# Nanobody design against a methyltransferase domain protein

The target was a methyltransferase type 11 domain-containing protein from Xanthomonadales.

Target sequence: MHAPIGDVFNLAEIENLLALEWSWVSNAPLTVPAGPAISLAPARWPAMPMHSSHQSVIRLHLAGDGLGGDLNCSMSALPLETDGVQLIVVRHLFDVLGPHEELESELMRVLAPGGVLCLFGFNPASTWRLWWLQHALHGMPMPRWNSPAQTRRRLAALDAVQSQHGYLGGSWPSSSAMDARGNGQRWHGAWSLVARKQRIAARAVDSHLRRKRVELAPGLARLSSRRAGM

Starting nanobody, numbered sequentially along the chain: EVQLVESGGGLVQPGGSLRLSCAASGRTSSIDFMGWFRQAPGQEREFVALIDWSGGGTDYSDSAKGRFTISRDNAKNTVYLQMNSLKPEDTGVYFCAAIIDGYGLRLYWGQGTQVTVSS

Predicted starting complex, target first:
């Protein structure tokens, strides 16, 4: 079994988009705590730029029904500790899979409070849909379209709040270098979304949660034994 | 229900200029973008330029940047493409497109106007 649109990521126009995304992440004013990171992609891609020189990176890609790369695992059970990573970058993975609740839940489990999630997807509201249609008539599969608004809502339900959002790639796929700074138009070919997992501070819990402090007892380490030992 | 009529094509020498026009009629109030695409014989239709009909900006293909300028006149429901420094590679049929972004892109094409750059 192989990824249904894996060959599209070998096109020069798409490789150029991926390079723009790489540059965007490198230049974005993200505040990321020091610690491990995850990079997720549909296939084995060159190393994603890291926002901090102190971050170790776990690189994962689609492999059969699960994920491969630096780890081999199912999408429903990442072999990583709860709150164990500070940054997760997902590049077009959901354009291949579609929305995937189990993986999204696992990514949010392993992401620490205050950690950053950065996602890239093809823009369903872009003029690139004409380009995709032309290639689909010649046998290239269409992406599983995911809107940034739908993605934002799913992440908010998992306690990750959007802090930044942008568009990249211009109005049409191009093999030429492009400016990656966040001035893209809403019809451009890809979107970016940055969200932060909400912190749980003892003082920040509102009054209805004060009586539940006992129920959130410290030391509930039910998932500590699930660490992958990476 | 948008009808598009292109004009301004023709034969021109390399280095010359042409100005294409495209007039839209019908349900024009729903247009989100207008643009130009071109098709050389035996090739797929390719993007040239796009303009946001509400004033959000323009975009160009790599081959058009620096040589072509898209503009609009909303009072006339008309989009223009000023093509300068034309090259033989620019030869093809130029199609106007109107793009309506309802629940998905809906695309209306004109019949096209021939541009021939003869060296």
């Amino acid at each position: 079994m192989h990824a249904p649109i894996g060959d599209v990521f070998n096109l020069a126009e798409i490789e150029n988009l991926l390079a723009l995304e790489w540059s965007w992440v490198s230049n974005a004013p993200l505040t990321v705590p020091a610690g491990p990171a995850i990079s997720l992609a549909p296939a084995r891609w060159p190393a994603m730029p890291m926002h901090s020189s102190h971050q170790s990176v776990i690189r994962l890609h689609l492999a059969g029904d699960g994920l491969g790369g630096d780890l081999n695992c199912s999408m429903s059970a990442l072999p990583l500790e709860t709150d164990g990573v500070q940054l997760i970058v997902v590049r077009h993975l959901f354009d291949v899979l579609g929305p995937h609740e189990e993986l999204e839940s696992e990514l949010m489990r392993v992401l620490a409070p205050g950690g950053v999630l950065c996602l890239f997807g093809f823009n369903p509201a872009s003029t690139w849909r004409l380009w995709w249609l032309q290639h689909a008539l010649h046998g290239m599969p269409m992406p599983r379209w995911n809107s940034p608004a739908q993605t934002r809502r799913r992440l908010a339900a998992l306690d990750a709040v959007q802090s930044q959002h942008g568009y990249l790639g211009g109005s049409w796929p191009s093999s030429s270098a492009m400016d990656a700074r966040g001035n893209g138009q809403r019809w451009h070919g890809a979107w970016s979304l940055v969200a932060r997992k909400q912190r749980i501070a003892a003082r920040a819990v509102d009054s209805h949660l004060r009586r539940k402090r006992v129920e959130l007892a410290p030391g509930l380490a039910r998932l500590s034994s699930r660490r992958a030992g990476m | 229900e948008v009808q598009l009529v292109e004009s301004g094509g023709g034969l021109v020498q390399p280095g010359g200029s042409l100005r294409l026009s495209c007039a839209a009629s019908g349900r024009t109030s729903s247009i989100d973008f207008m643009g130009w695409f071109r098709q050389a014989p035996g090739q797929e239709r390719e993007f040239v330029a796009l303009i946001d009909w509400s004033g959000g900006g323009t975009d160009y293909s790599d081959s058009a940047k620096g040589r072509f300028t898209i503009s609009r006149d909303n009072a006339k429901n008309t989009v223009y493409l000023q093509m300068n420094s034309l090259k033989p590679e620019d030869t093809g049929v130029y199609f106007c497109a109107a793009i309506i972004d309802g629940y998905g892109l809906r695309l209306y094409w004109g019949q096209g106007t021939q541009v021939t750059v003869s060296s």

All structures and outcomes described here were computed predictions, and none was tested by experiment.

## The binder's CDR loops

Round 1 changed F to I at position 33, in the binder's CDR1. Of the starting design and this variant, neither was predicted to be the better binder. The substitution traded an aromatic ring for a branched hydrocarbon, but neither design could be placed reliably on the target, so there were no trustworthy contacts to compare. F33 stayed.

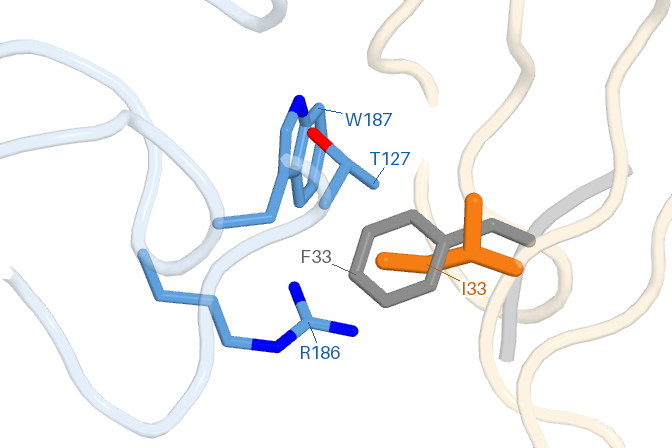
F to I at position 33, with the old side chain in gray, the new one in orange, and target residues T127, R186 and W187 in blue. Here and below, any dashes link polar atoms that lie close in one sampled model; the description keeps to bonds found in a majority of the models.

Round 2 changed D to Y at position 101, in CDR3. The variant was predicted to bind less strongly than the starting design and was dropped. A small acidic side chain had become a large aromatic one, but with both poses uncertain, no contact explained the decline.

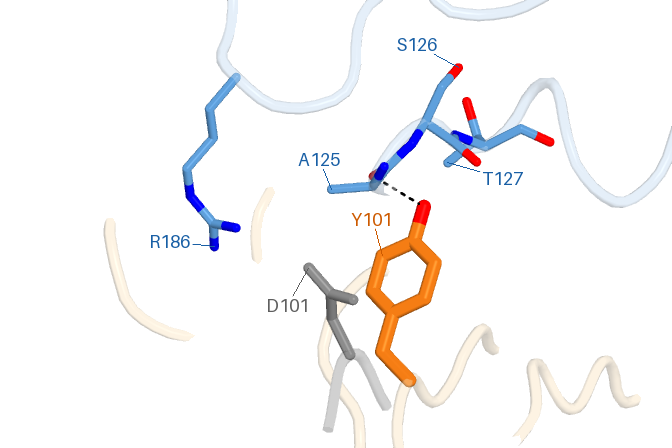
D to Y at position 101, with target residues A125, S126, T127 and R186.

Round 3 changed F to D at position 33. Predicted affinity diminished versus the starting design. Again neither pose was reliable, so the result suggested only that this CDR1 position tolerated a small acid less well than a hydrophobic side chain. F33 was kept.

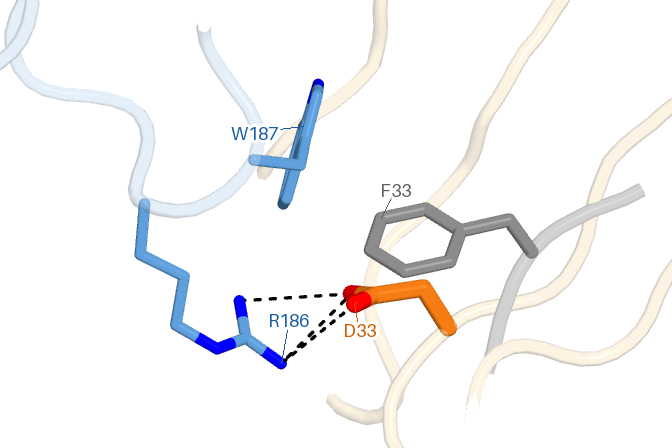
F to D at position 33, with target residues R186 and W187.

Round 4 changed D to F at position 52, in CDR2. Modelled binding strength was lower than for the starting design, and D52 remained. The substitution replaced a carboxylate with a bulky nonpolar ring, but without a settled pose for either design the cause was unclear.

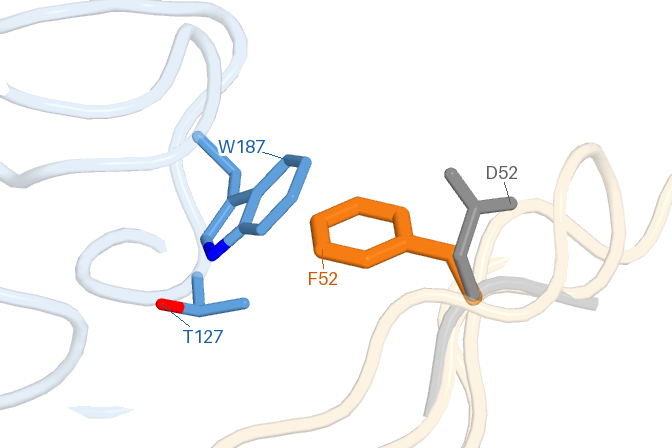
D to F at position 52, with the old binder laid onto the new pose beside target residues T127 and W187.

## CDR2 positions 50 and 52

Round 5 changed L to F at position 50, also in CDR2. Relative to the starting design, predicted binding was essentially unchanged. The larger, flatter hydrophobic side chain left the binder's placement as uncertain as before, and it was not adopted.

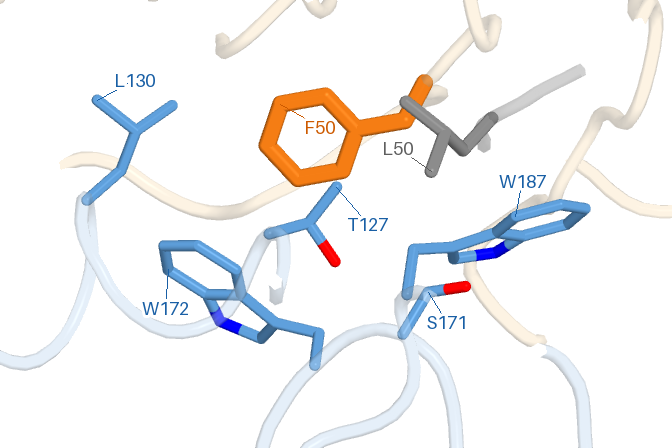
L to F at position 50, with target residues T127, L130, S171, W172 and W187.

Round 6 changed L to I at position 50. Of the starting design and this variant, the better predicted binder was the variant. The binder now took up a well-defined pose, with I50 resting against the target's T127.

Leucine and isoleucine have the same atoms, but isoleucine branches closer to the backbone. The gain therefore probably came from shape, which would also fit the lack of benefit from phenylalanine. The I50 variant became the best design so far.

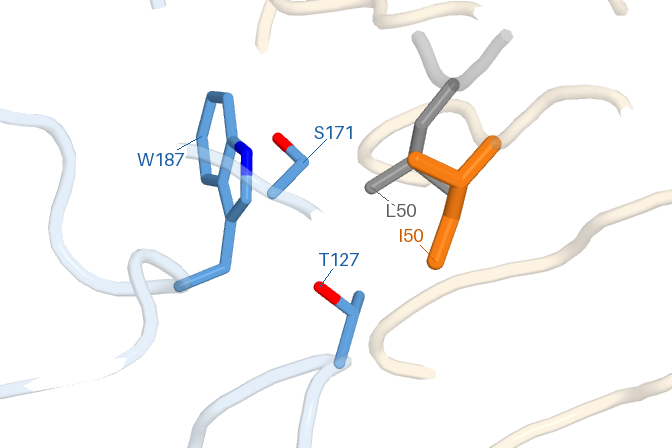
L to I at position 50, with target residues T127, S171 and W187.

Round 7 changed D to V at position 52. The variant was expected to bind less strongly than the best design so far. D52 had formed a salt bridge with the target's R186 and lain against its W187, whereas with V52 the pose became uncertain. Valine cannot pair with arginine's positive charge, and neither could the phenylalanine tried earlier, so the acid seemed to matter. D52 was retained.

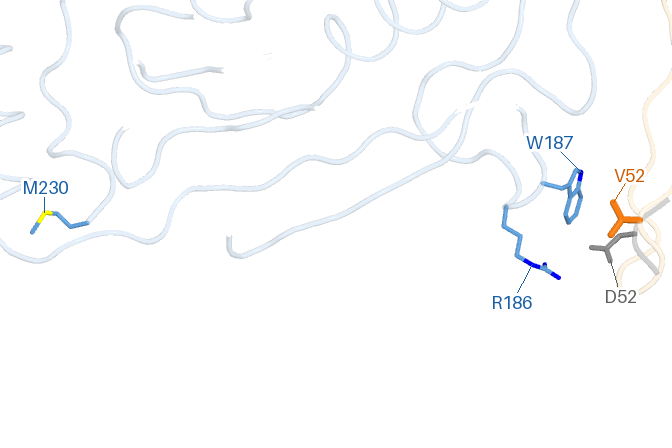
D to V at position 52, with target residues R186, W187 and M230.

Round 8 changed I to Q at position 50. Predicted affinity fell sharply versus the best design so far. Where I50 had contacted the target's T127, Q50 left the binder without a dependable pose. A flexible side chain ending in a polar amide was probably a poor replacement for a compact hydrophobic one, and I50 stayed.

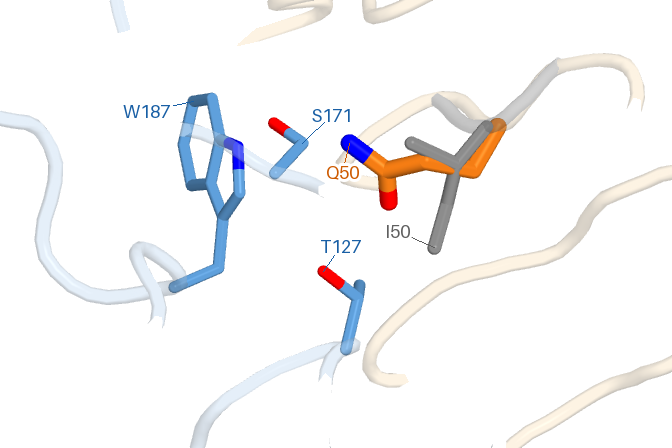
I to Q at position 50, with the variant laid onto the earlier design's pose beside target residues T127, S171 and W187.

## Across the loops, from CDR1 to CDR3

Round 9 changed F to R at position 33. Computed binding strength was higher than for the best design so far. F33 had leaned on the target's T127 and W187. R33 kept the W187 contact and formed a hydrogen bond to the backbone of the target's A125, while the binder's I50 lost its contact with T127.

Arginine can lie along an aromatic ring while donating hydrogen bonds from its tip. That combination apparently outweighed the cost of sitting near the target's positively charged R186. R33 was carried forward with I50.

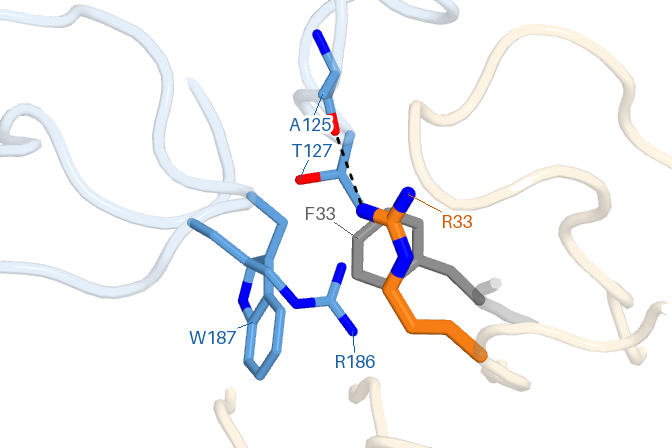
F to R at position 33, with target residues A125, T127, R186 and W187.

Round 10 combined D to T at position 52, in CDR2, with I to V at position 99 and L to F at position 105, in CDR3. Relative to the best design so far, predicted binding deteriorated greatly.

Beforehand, D52 had engaged the target's R186 and W187, I99 had grazed its T127, and L105 had rested on its R129. The variant could not be placed with confidence and was discarded. Losing the acid at position 52 was a plausible contributor, given the earlier rounds, but the three effects could not be separated.

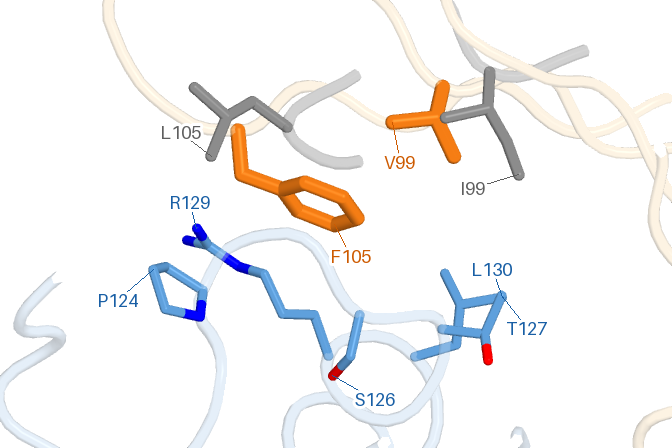
L to F at position 105 and I to V at position 99, with target residues P124, S126, T127, R129 and L130.

Round 11 changed G to D at position 104, in CDR3. Between the best design so far and this variant, the variant was by far the better predicted binder. G104, with no side chain, had only brushed the target's R129, whereas D104 formed a salt bridge with it. Giving this helical arginine a negatively charged partner was the likely source of the gain. D104 joined R33 and I50.

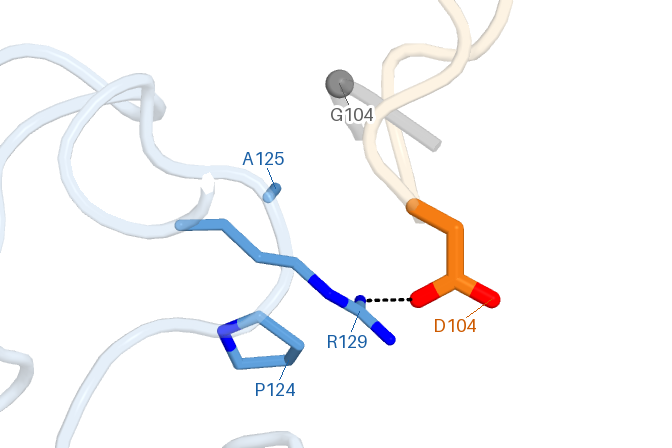
G to D at position 104, with the old binder laid onto the new pose beside target residues P124, A125 and R129.

Round 12 combined D to E at position 52, Y to A at position 103 and D to G at position 104. The variant was predicted to bind less strongly than the best design so far and was set aside.

E52 preserved both the salt bridge to the target's R186 and the contact with its W187. A103 gave up the faint contacts that Y103 had made with the target's P124 and A125, and G104 lost the salt bridge to R129. That last loss was the likeliest cause, since it reversed round 11, but the separate effects of E52 and A103 were unknown.

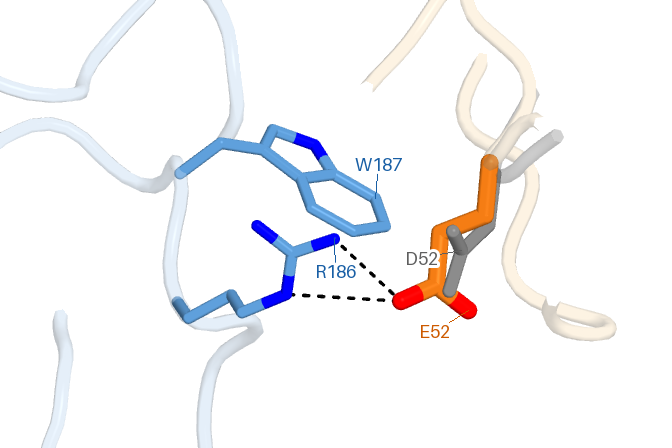
D to E at position 52, with target residues R186 and W187.

## CDR3 and the target segment from P124 to L130

Round 13 combined Y to A at position 103, L to A at position 105 and L to F at position 107. Predicted affinity improved over the best design so far.

In place of the glancing contacts of Y103, A103 made a backbone-to-backbone hydrogen bond with the target's A125. A105 made the same kind of bond with the target's P124, touched A125, and kept the R129 contact that L105 had made. F107 lay against the target's T127, whereas L107 had lacked a steady partner. Elsewhere, the binder's R45 gained a contact with the target's L130, and the binder's D59 lost a hydrogen bond to the backbone of the target's S171.

The smaller side chains may have let the two backbones approach closely enough to pair. No single substitution could be credited, and A103 had made no such bond in round 12. All three were carried forward.

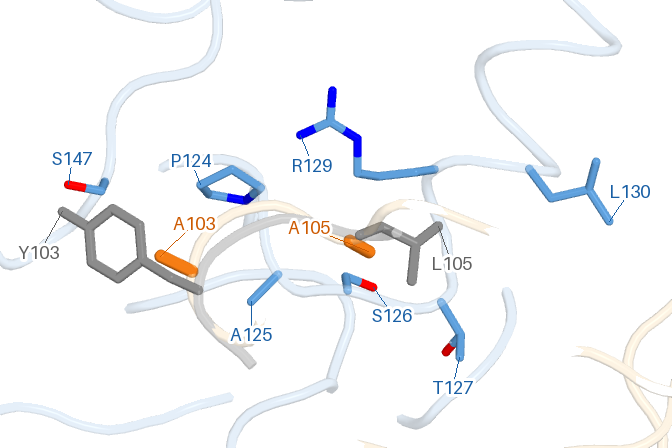
L to A at position 105 and Y to A at position 103, with target residues including P124, A125, T127 and R129.

Round 14 changed I to H at position 99. Modelled binding strength was much lower than for the best design so far. I99 had only skimmed the target's T127, and H99 made no consistent contact. The larger changes lay further along CDR3: D104 lost its salt bridge to the target's R129, and A105 lost its hold on the target's P124 and A125.

I99 probably supported the loop's shape in a way that a polar ring could not, so it mattered despite its minimal contact with the target. It was kept.

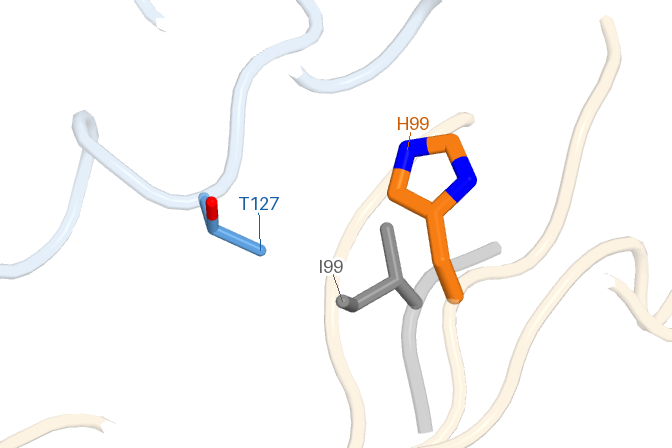
I to H at position 99, with target residue T127.

Round 15 changed A to V at position 103. Relative to the best design so far, predicted binding stayed about level. The backbone hydrogen bond to the target's A125 gave way to light contacts with its P124, A125 and S147. Either these compensated or that bond contributed little alone. A103 remained.

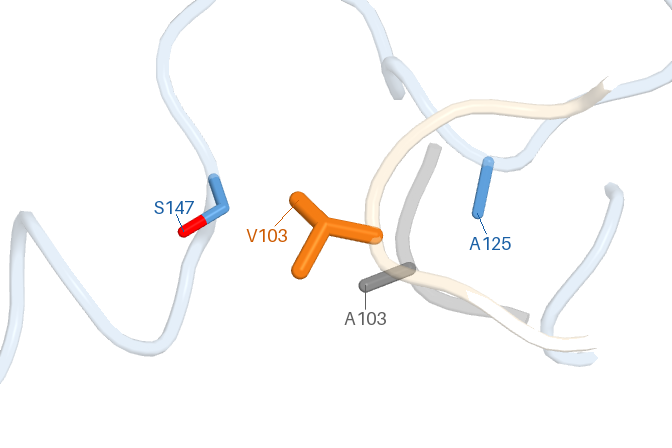
A to V at position 103, with target residues A125 and S147.

## CDR1 and CDR3 around the target's A125

Round 16 changed R to K at position 33. Of the two designs, the better predicted binder was the best design so far. K33 still lay against the target's W187 and near the like charge of its R186, but lacked the hydrogen bond to the A125 backbone. Positive charge alone thus seemed insufficient, and arginine's longer reach and hydrogen-bonding tip probably made the difference. R33 stayed.

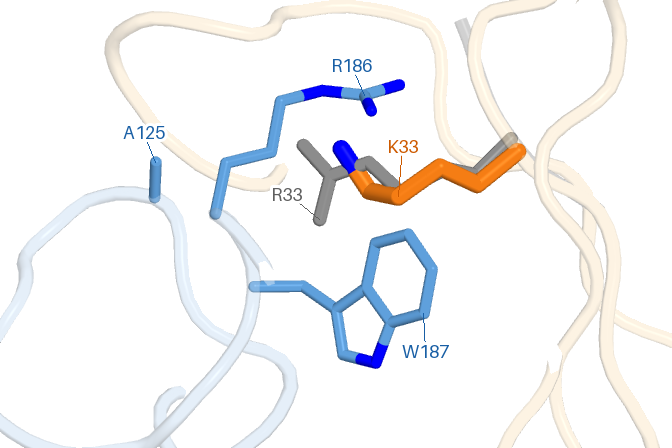
R to K at position 33, with target residues A125, R186 and W187.

Round 17 combined R to F at position 33, A to L at position 105 and F to L at position 107. The variant was expected to bind far less strongly than the best design so far.

All three restored starting residues still touched the target: F33 at R186 and W187, L105 at P124, A125 and R129, and L107 at L130. The binder's I50 also regained its contact with the target's T127. However, the hydrogen bonds from positions 33 and 105 disappeared, as did the salt bridge from D104 to the target's R129. Nonpolar contact apparently could not replace these polar interactions, although each substitution's share was unresolved. The variant was dropped.

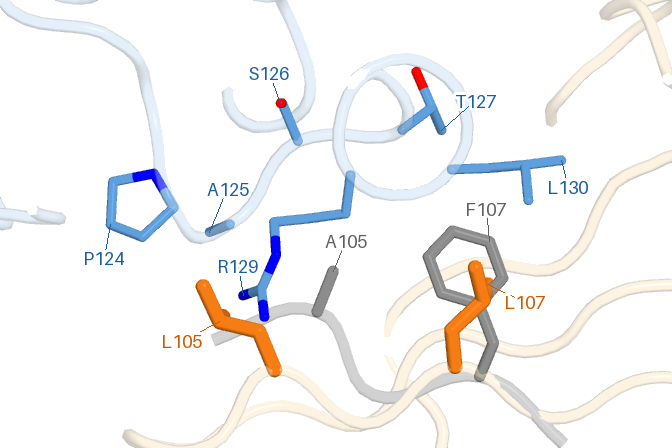
A to L at position 105 and F to L at position 107, with target residues P124, A125, S126, T127, R129 and L130.

## The interface as a whole

The best design overall came from round 13 and was predicted to bind far more strongly than the start. It carried R33, I50, A103, D104, A105 and F107, and its interface was modelled with confidence.

Final sequence: EVQLVESGGGLVQPGGSLRLSCAASGRTSSIDRMGWFRQAPGQEREFVAIIDWSGGGTDYSDSAKGRFTISRDNAKNTVYLQMNSLKPEDTGVYFCAAIIDGADARFYWGQGTQVTVSS

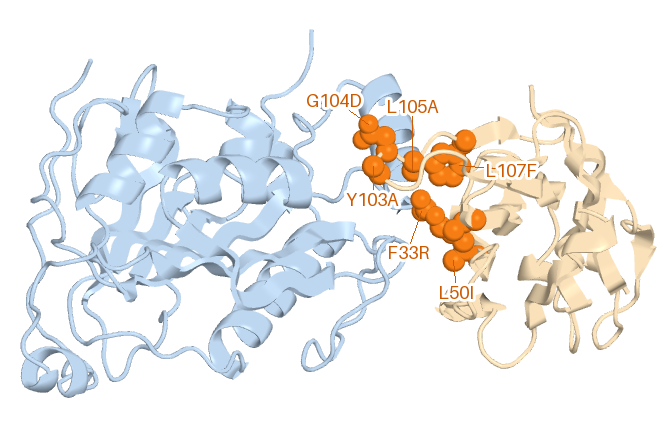
The final complex, with the target in pale blue, the binder in pale orange, and the side chains that differ from the start as orange spheres.

The predictions favored acidic partners for the target's arginines: D104 for R129, and D52 and the unvaried D32 for R186. At binder position 33 they favored arginine, which linked the target's W187 to the backbone of its A125. Position 50 was best served by the compact, hydrophobic isoleucine, which in the final design rested against W187.

In CDR3, the favored arrangement kept I99 as a likely support and combined small residues at positions 103 and 105, paired with the target's backbone, with an aromatic F107 against its T127. Valine was also tolerated at position 103.

The binder's framework completed the interface, though its preferences were never tested. F37, R45 and W109 gathered around the target's L130, F37 and F47 met its W172, and E44 reached its Q134 and H138. In CDR2, D59 hydrogen-bonded to the target's S171 and H188.

The predictions argued against removing the acids at binder positions 52 and 104, and against glutamine at 50, histidine at 99, tyrosine at 101, and aspartate or lysine at 33. They also disfavored hydrophobic replacements that maintained contact with the target at the expense of hydrogen bonds and salt bridges.